# Minibinder mutations against a nuclear transport factor 2 family protein

The target was a nuclear transport factor 2 family protein from Alphaproteobacteria.

Target sequence: MNFDAVKKAIEAMMDGDSAPFIALCSKDIYWESIHKSSVGGKVKNHAEVELMLGGLKWAHDPQVTCLIDTAEVIAFTHLHESDPTTTYLCNAHIQNGKIAKYFYAKVVNAN

Starting minibinder: SKEEAEEFIENLEEELEEAIDKQLKFADLLPDKKVRKKLVRAFYEWAEKVIKEAKEAVKKKLQ

This is the structural model for those sequences.
């Protein structure tokens, strides 16, 4: 697993198809929003992630920028054309070639 | 105004620090210390870039 795979999955999700991202996740994935204003909370499996992501519509043409691309962690930012004031700081912990833990924080700034 | 711009930058710095601090609390779950250090460096380098760009944009608006 590398950043290119994660980026493609994020881009597909922004177009309304969360299946590629869910396929990258381990079956017992731990997902947490770590900013108090974020939706999503804590989830513990594929079904909960799919339900949470299925209700979201994000910007077309997301800008996904790599911060680190290693075998153990992939960190990146993304922002959306429809909400350029918000950047998401994301941190995916990799175990056995799957995303085992996913943490994101929302940073709101004026453009 | 200059006062509004300074407050905006201070608030952004606080928001970035909080987001990074929360992310770094989970970095301790990574078993490799070198990977943890790379992640920490990457987050702070990103934050520095965001702040630099914000300061430049504010400076242009105050001209």
């Amino acid at each position: 697993m590398n950043f290119d795979a994660v980026k493609k999955a994020i881009e597909a999700m922004m177009d309304g198809d969360s299946a590629p991202f869910i396929a990258l996740c381990s079956k017992d994935i731990y997902w947490e929003s770590i900013h108090k204003s974020s939706v999503g909370g804590k989830v513990k499996n594929h079904a909960e992630v799919e339900l949470m992501l299925g209700g979201l519509k994000w910007a077309h043409d997301p800008q996904v920028t790599c911060l680190i691309d290693t075998a153990e962690v992939i960190a990146f930012t993304h922002l959306h054309e429809s909400d350029p004031t918000t950047t998401y700081l994301c941190n995916a912990h990799i175990q056995n070639g799957k995303i085992a833990k996913y943490f994101y924080a929302k940073v709101v700034n004026a453009n | 105004s200059k006062e509004e711009a300074e407050e905006f930058i201070e608030n952004l710095e606080e928001e970035l620090e909080e987001a990074i601090d929360k992310q770094l609390k989970f970095a301790d779950l990574l078993p490799d210390k070198k990977v943890r250090k790379k992640l920490v460096r990457a987050f702070y380098e990103w934050a520095e870039k965001v702040i630099k760009e914000a300061k430049e944009a504010v400076k242009k608006k105050l001209q």

All structures were modelled, and every effect on binding was predicted from those models rather than measured.

## The helices against the target's strands

Trial 1 combined E15K and Q23L in the binder's helix 1 with K38R in helix 2. Glu15 had touched target Val107 and hydrogen-bonded to the Val108 backbone. Gln23 had lain against target Ile34, Leu89 and Phe103, bonding to the backbone of the latter two, and Lys38 had rested on target Ile68. The variant ranked worse than the starting design, which remained the current lead. It could not be placed reliably on the target. Lost backbone hydrogen bonds were a possible cause, but no mutation could be singled out.

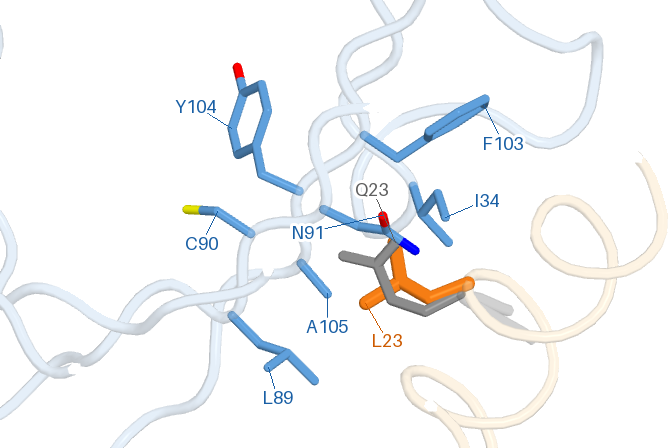
Q23L near target Ile34, Leu89 and Phe103, with the old side chain gray, the new one orange and target residues blue. Each close-up shows one of several predicted models, with close polar atoms joined by dashes; the text goes by what most predictions agree on, which may be fewer bonds.

Trial 2 made F26A in helix 1, where the phenylalanine had leaned on target Ile34 and Phe103. The predicted effect was strongly positive, and this variant became the current lead. Ala26 kept only the Phe103 contact, and binder Leu29 now reached that ring too. Binder Glu15, Gln23 and Phe43 lost some packing, so the gain probably came from relieving crowding near target Phe103.

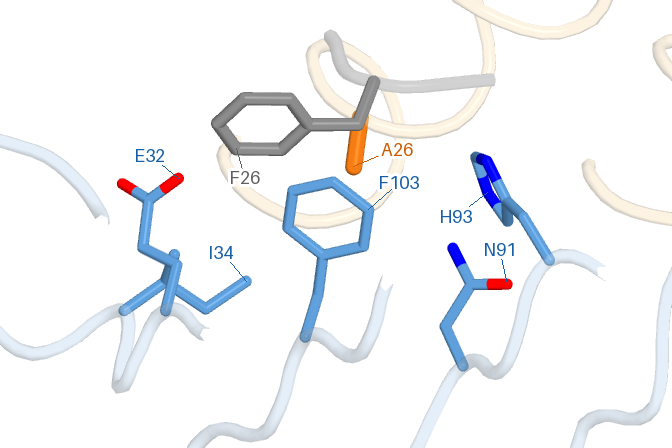
F26A beside target Ile34 and Phe103.

Trial 3 reversed a charge in helix 2 with K38E. The lysine had only grazed target Ile68. The mutation was predicted to destabilize the complex greatly and was dropped. Glu38 brushed target Ile68 and Thr70, which explained little. The target's Asp69 and Glu72 lie in the same stretch, so electrostatic repulsion was plausible.

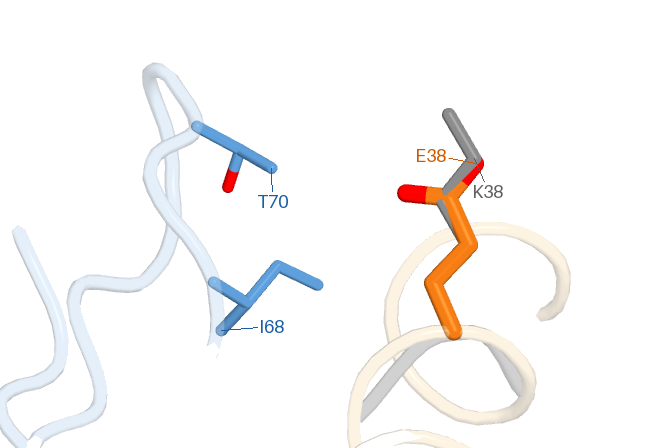
K38E with target Ile68 and Thr70.

Trial 4 tested Q23L alone. In the current lead, Gln23 touched target Ile34 and Leu89 and hydrogen-bonded to Asn91 and the backbone of Leu89 and Phe103. This variant was expected to be a much weaker binder. Leu23 lay against target Leu89, Phe103, Tyr104 and Ala105, but its side chain could form no hydrogen bonds. Nonpolar contact apparently could not compensate for leaving the target's polar groups without a partner.

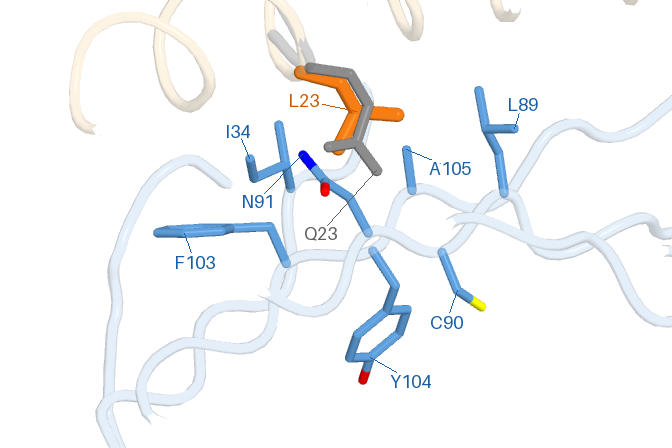
Q23L among target Leu89, Asn91, Phe103 and Ala105.

Trial 5 brought together A26F, V35F and W46F. Ala26 had touched target Phe103, while in helix 2 Val35 had met target Glu72 and Val73, and Trp46 had covered target Leu67, Thr77, Leu89 and Val107. The combination ranked far worse than the current lead. The binder adopted a different pose: Phe26 had no consistent partner, Phe35 moved to target Val108 and Asn109, and Phe46 lay over target Ala75, Leu89, Cys90, Asn91 and Phe103. Restored bulk at position 26 may have contributed, though the mutations could not be separated.

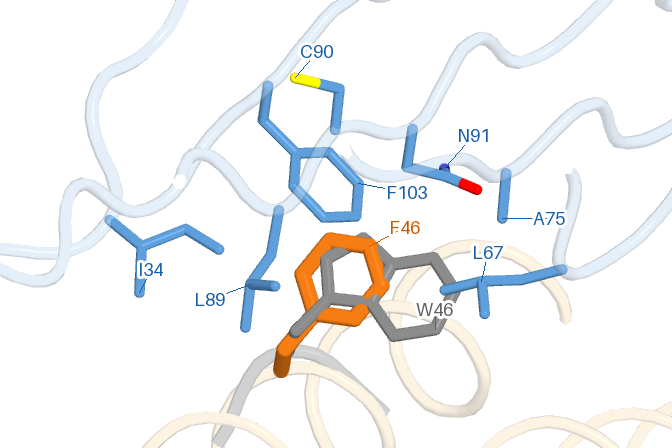
W46F near target Leu67, Leu89 and Phe103, with the old binder laid onto the new pose.

## The target's C-terminal stretch and the helix cores

Trial 6 introduced L12Y in helix 1, replacing a leucine that rested on target Asn109. It was predicted to diminish binding, and the current lead stood. Tyr12 contacted target Val107 instead, and binder Phe43 picked up target Ala75. The larger ring may have fitted less well at the leucine's site.

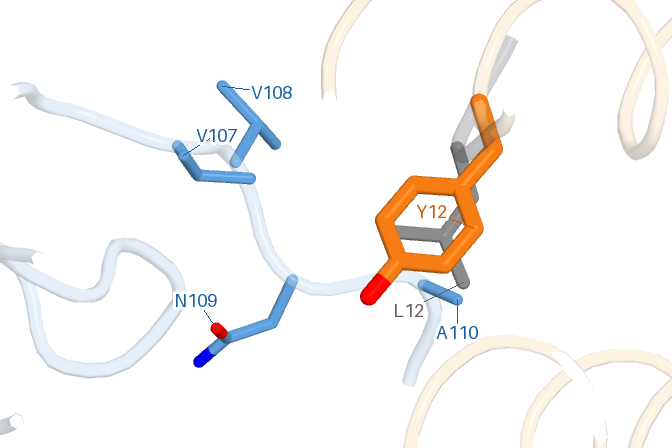
L12Y alongside target Val107 to Ala110.

In trial 7, E15V replaced the glutamate that hydrogen-bonded to the target's Val108 backbone. The predicted effect was strongly negative. Val15 touched target Val107 but lacked the hydrogen bond. That loss likely mattered, perhaps together with valine's poorer fit in a helix.

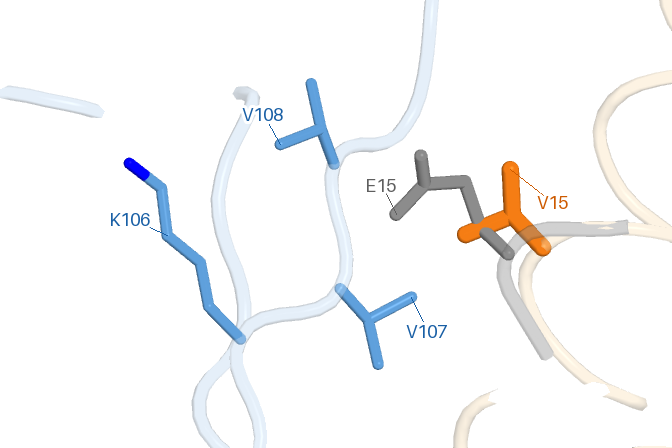
E15V next to target Lys106, Val107 and Val108.

Trial 8 joined L16P and E18A in helix 1 to F43D in helix 2. Leu16 had contacted target Val107, Glu18 target Lys36, and Phe43 target Leu67, Leu89 and Asn91. A far weaker binder was expected from this set, and modelling gave it no dependable placement. Proline disrupts helices, and aspartate would bring a charge onto a largely nonpolar patch, so either could have been responsible.

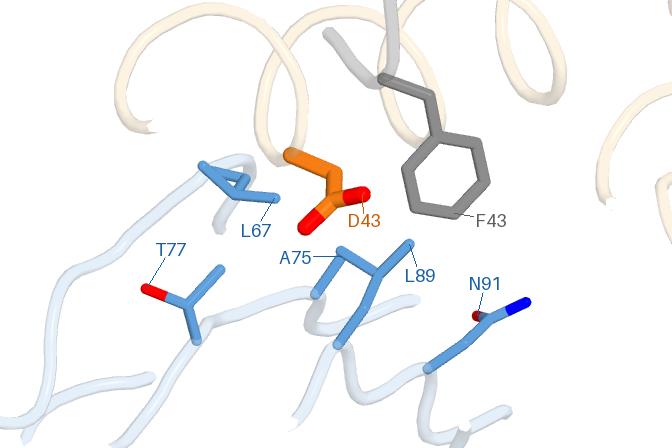
F43D near target Leu67, Leu89 and Asn91, with the variant laid onto the earlier design's pose.

Trial 9 comprised E15L, L39S and K61V. Glu15 had bonded to the target's Val108 backbone, while in helix 2 Leu39 had sat on target Val73 and Lys61 had skimmed target Asn111. Together they were predicted to diminish binding sharply. How the variant sat on the target was uncertain. Removing both a hydrogen-bonding group and a nonpolar contact may have left too little to anchor it.

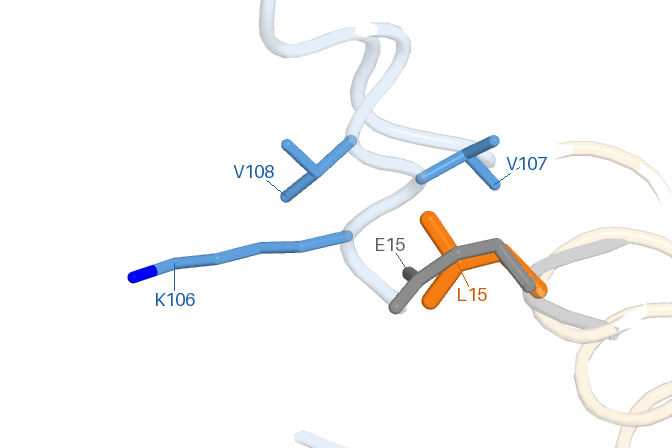
E15L near target Val107 and Val108, with the variant laid onto the earlier design's pose.

## The interface rim and the connecting loop

Trial 10 changed helix 1 with L12M, E15Q and E18Y. The old residues had engaged target Asn109, the Val108 backbone and Lys36, respectively. The variant ranked much worse than the current lead. Met12 and Gln15 preserved their predecessors' interactions, Gln15 added target Val107, and Tyr18 spread over target Ile34, His35 and Lys36. Binder Glu14 gained a salt bridge to target Lys36, but binder Gln23 lost its backbone bond to target Phe103, and binder Leu29 lost that residue too. Those losses may have outweighed the gains, so retaining the bond at position 15 was not sufficient.

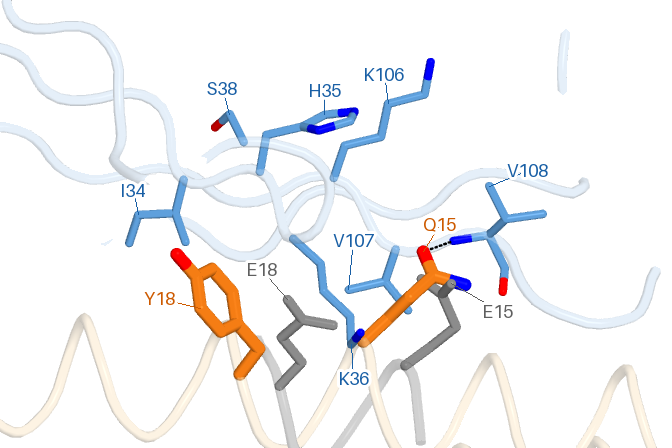
E18Y and E15Q with target Ile34, His35, Lys36, Val107 and Val108.

Trial 11 made L29M at the end of helix 1, where leucine lay against target Phe103. Substantial destabilization of the complex was predicted. Met29 still touched that ring, but binder Glu15 lost its bond to the target's Val108 backbone. The more flexible side chain may have let the helix shift, although the local contacts did not explain so large an effect.

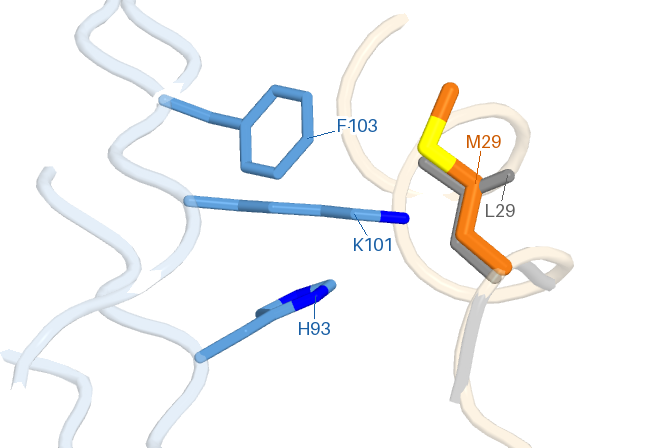
L29M beside target His93, Lys101 and Phe103.

Trial 12 applied L12Q to the leucine resting on target Asn109. The result was expected to be a weaker binder than the current lead. Gln12 kept that contact and added a hydrogen bond to the target's Val108 backbone. The contacts did not account for the decline, though a bond at an exposed edge may gain little over bonding to water.

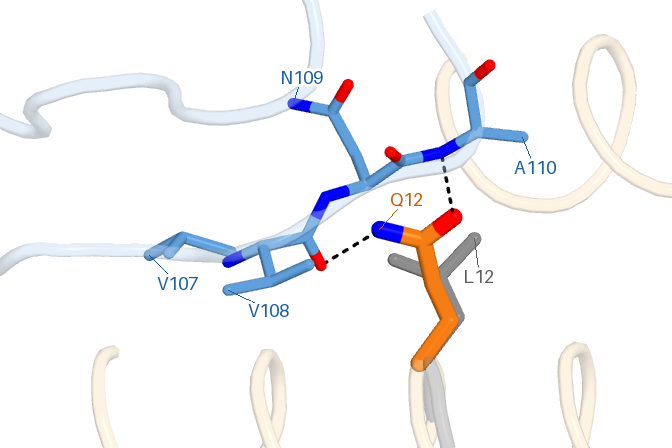
L12Q with target Val108 and Asn109.

Trial 13 placed D32Y in the loop between the binder's helices, where the aspartate sat near the similarly negative target Glu72. The predicted effect was large and negative. Tyr32 rested against target Glu72, and binder Phe43 lost target Asn91. Removing the apparent repulsion was not enough, possibly because aspartate helped shape the loop that positions the helices.

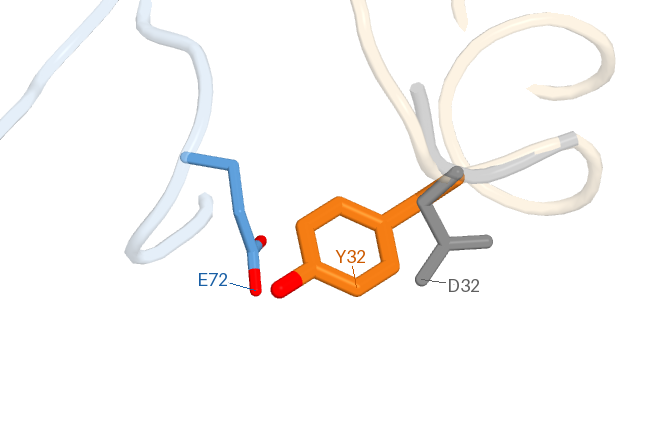
D32Y next to target Glu72.

Trial 14 combined E18D, L39I and F43V. Glu18 had touched target Lys36, Leu39 target Val73, and Phe43 target Leu67, Leu89 and Asn91. These mutations were predicted to destabilize the complex severely, and no trustworthy arrangement emerged. Each kept the broad chemical class, but valine covers much less surface than phenylalanine, and all the replacements favor helices less.

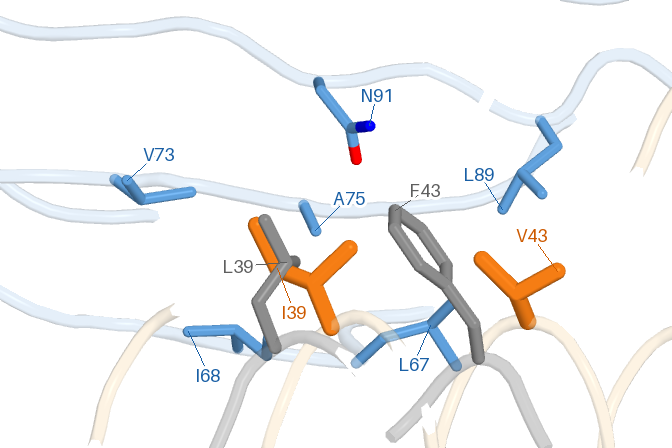
L39I and F43V with target Leu67, Val73, Leu89 and Asn91.

## The target's Ile34 loop and the neighboring sheet

Trial 15 made A5G, K22L and A27I in helix 1. Ala5 had no regular target partner, Lys22 lay against target Ile34 and His35, and Ala27 only brushed target Asn91. The set was predicted to boost binding and became the current lead. Leu22 contacted target Ile34, His35 and Lys36, while Gly5 and Ile27 made no lasting contact. Binder Gln23 lost its packing against target Ile34 and Leu89. Leucine plausibly suited this loop by offering nonpolar surface and removing a positive charge near target Lys36, but no variant isolated its contribution.

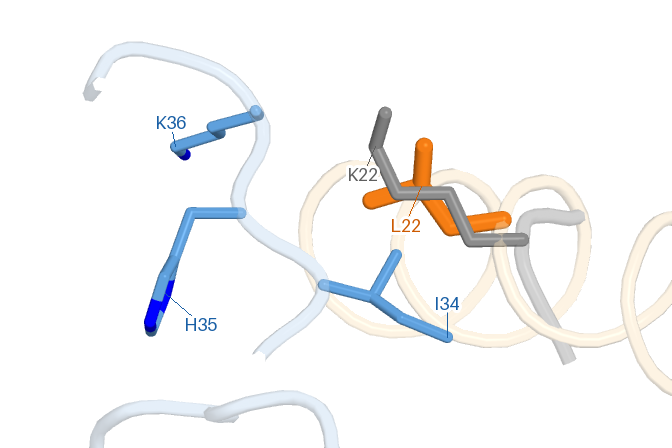
K22L against target Ile34, His35 and Lys36.

Trial 16 added L30H, L39Q and V50I to this new lead. There, the loop's Leu30 touched target His93, while in helix 2 Leu39 touched target Ile68 and Asn91, and Val50 met target Ala110. The variant ranked worse and was set aside. His30 kept its partner, and Gln39 contacted target Ile68 and Val73 while hydrogen-bonding to Asn91 and His93. However, Ile50 and binder Trp46 lost target Ala110, and binder Ala42 lost target Leu67. The new bonds may not have repaid the looser packing along helix 2.

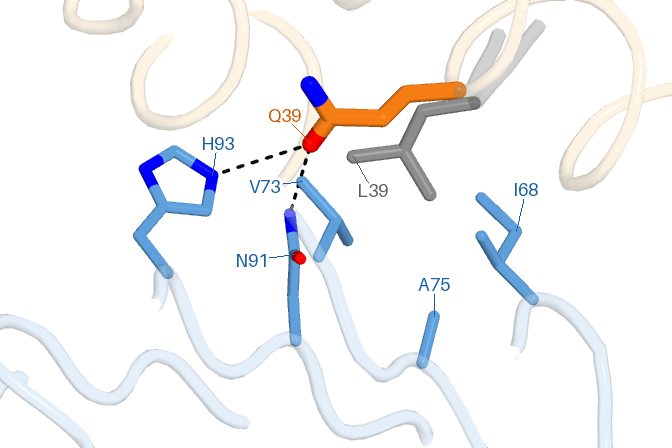
L39Q among target Ile68, Val73, Asn91 and His93.

Trial 17 consisted of L16Y, V35M and W46I. Leu16 had touched target Val107, Val35 target Glu72, and Trp46 had spanned target Leu67, Thr77, Leu89, Val107 and Ala110. Binding was predicted to diminish greatly. Tyr16 extended to target Leu89 and Met35 shifted to target Ile68, Thr70 and Val73, but Ile46 retained only target Leu67 and Thr77. Binder Ala42 and Val50 also lost contacts. Losing tryptophan's broad ring was a likely factor, though it was not tested alone.

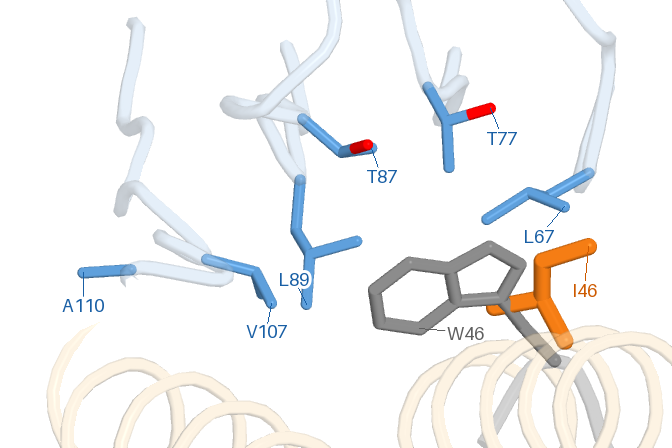
W46I with target Leu67, Thr77, Leu89, Val107 and Ala110.

Trial 18 made E18P, at a glutamate that both touched target Lys36 and formed a salt bridge with it. The predicted effect was negative, leaving the current lead in place. Pro18 kept the contact without the charge pairing. Binder Phe8 and Leu12 gained contacts at the target's C-terminus, while binder Leu22, Ala42 and Trp46 each lost some. Both the missing salt bridge and a distorted helix could have contributed.

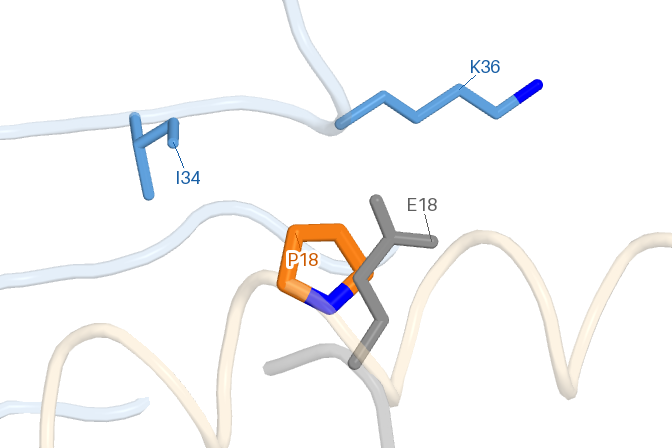
E18P near target Ile34 and Lys36.

Trial 19 grouped L12F, I20V and L30M. Leu12 had lightly touched target Val107 through Ala110, Ile20 had grazed target Leu89, and Leu30 had rested on target His93. This variant was expected to be a far weaker binder, and its position on the target remained unresolved. The modest original contacts did not explain this, although altered packing within the binder might have.

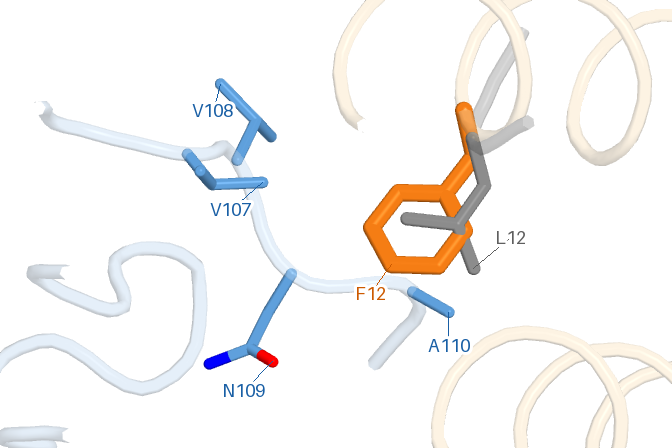
L12F with target Val107, Val108, Asn109 and Ala110.

## The overall best design

The best design came from trial 15 and carried A5G, K22L, F26A and A27I. It ranked far better than the starting design, and its interface was modelled with confidence.

Final sequence: SKEEGEEFIENLEEELEEAIDLQLKAIDLLPDKKVRKKLVRAFYEWAEKVIKEAKEAVKKKLQ

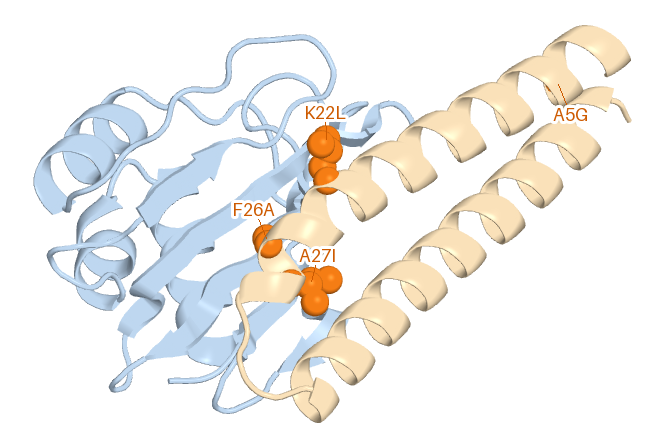
The whole final complex, with the target pale blue, the binder pale orange and side chains that differ from the start as orange spheres.

## What the target wants from a binder

The predictions favored broad nonpolar cover of the target's strands. Binder Phe43 and Trp46 supplied it around target Leu67 and Leu89, supported by binder Leu39 and Ala42 near target Ile68. Every variant with a smaller residue at 43 or 46 fared poorly, though each carried other mutations.

They also favored specific polar partners: binder Gln23 for the target's Leu89 backbone and Asn91, Glu15 for its Val108 backbone, and Glu18 for its Lys36. Opposite target Phe103, the preference was for a small alanine at binder position 26 and leucine at 29. Leucine at 22 appeared to suit the target's Ile34 loop, with the caveat that it arrived alongside other mutations. At the edges, binder Leu12, Asp32 and Lys38 outranked every replacement tried.

The predictions argued against bulk at binder position 26, nonpolar residues at 15 or 23, a negative charge at 38 and proline within helix 1. Extra contacts or hydrogen bonds alone did not ensure a better predicted complex.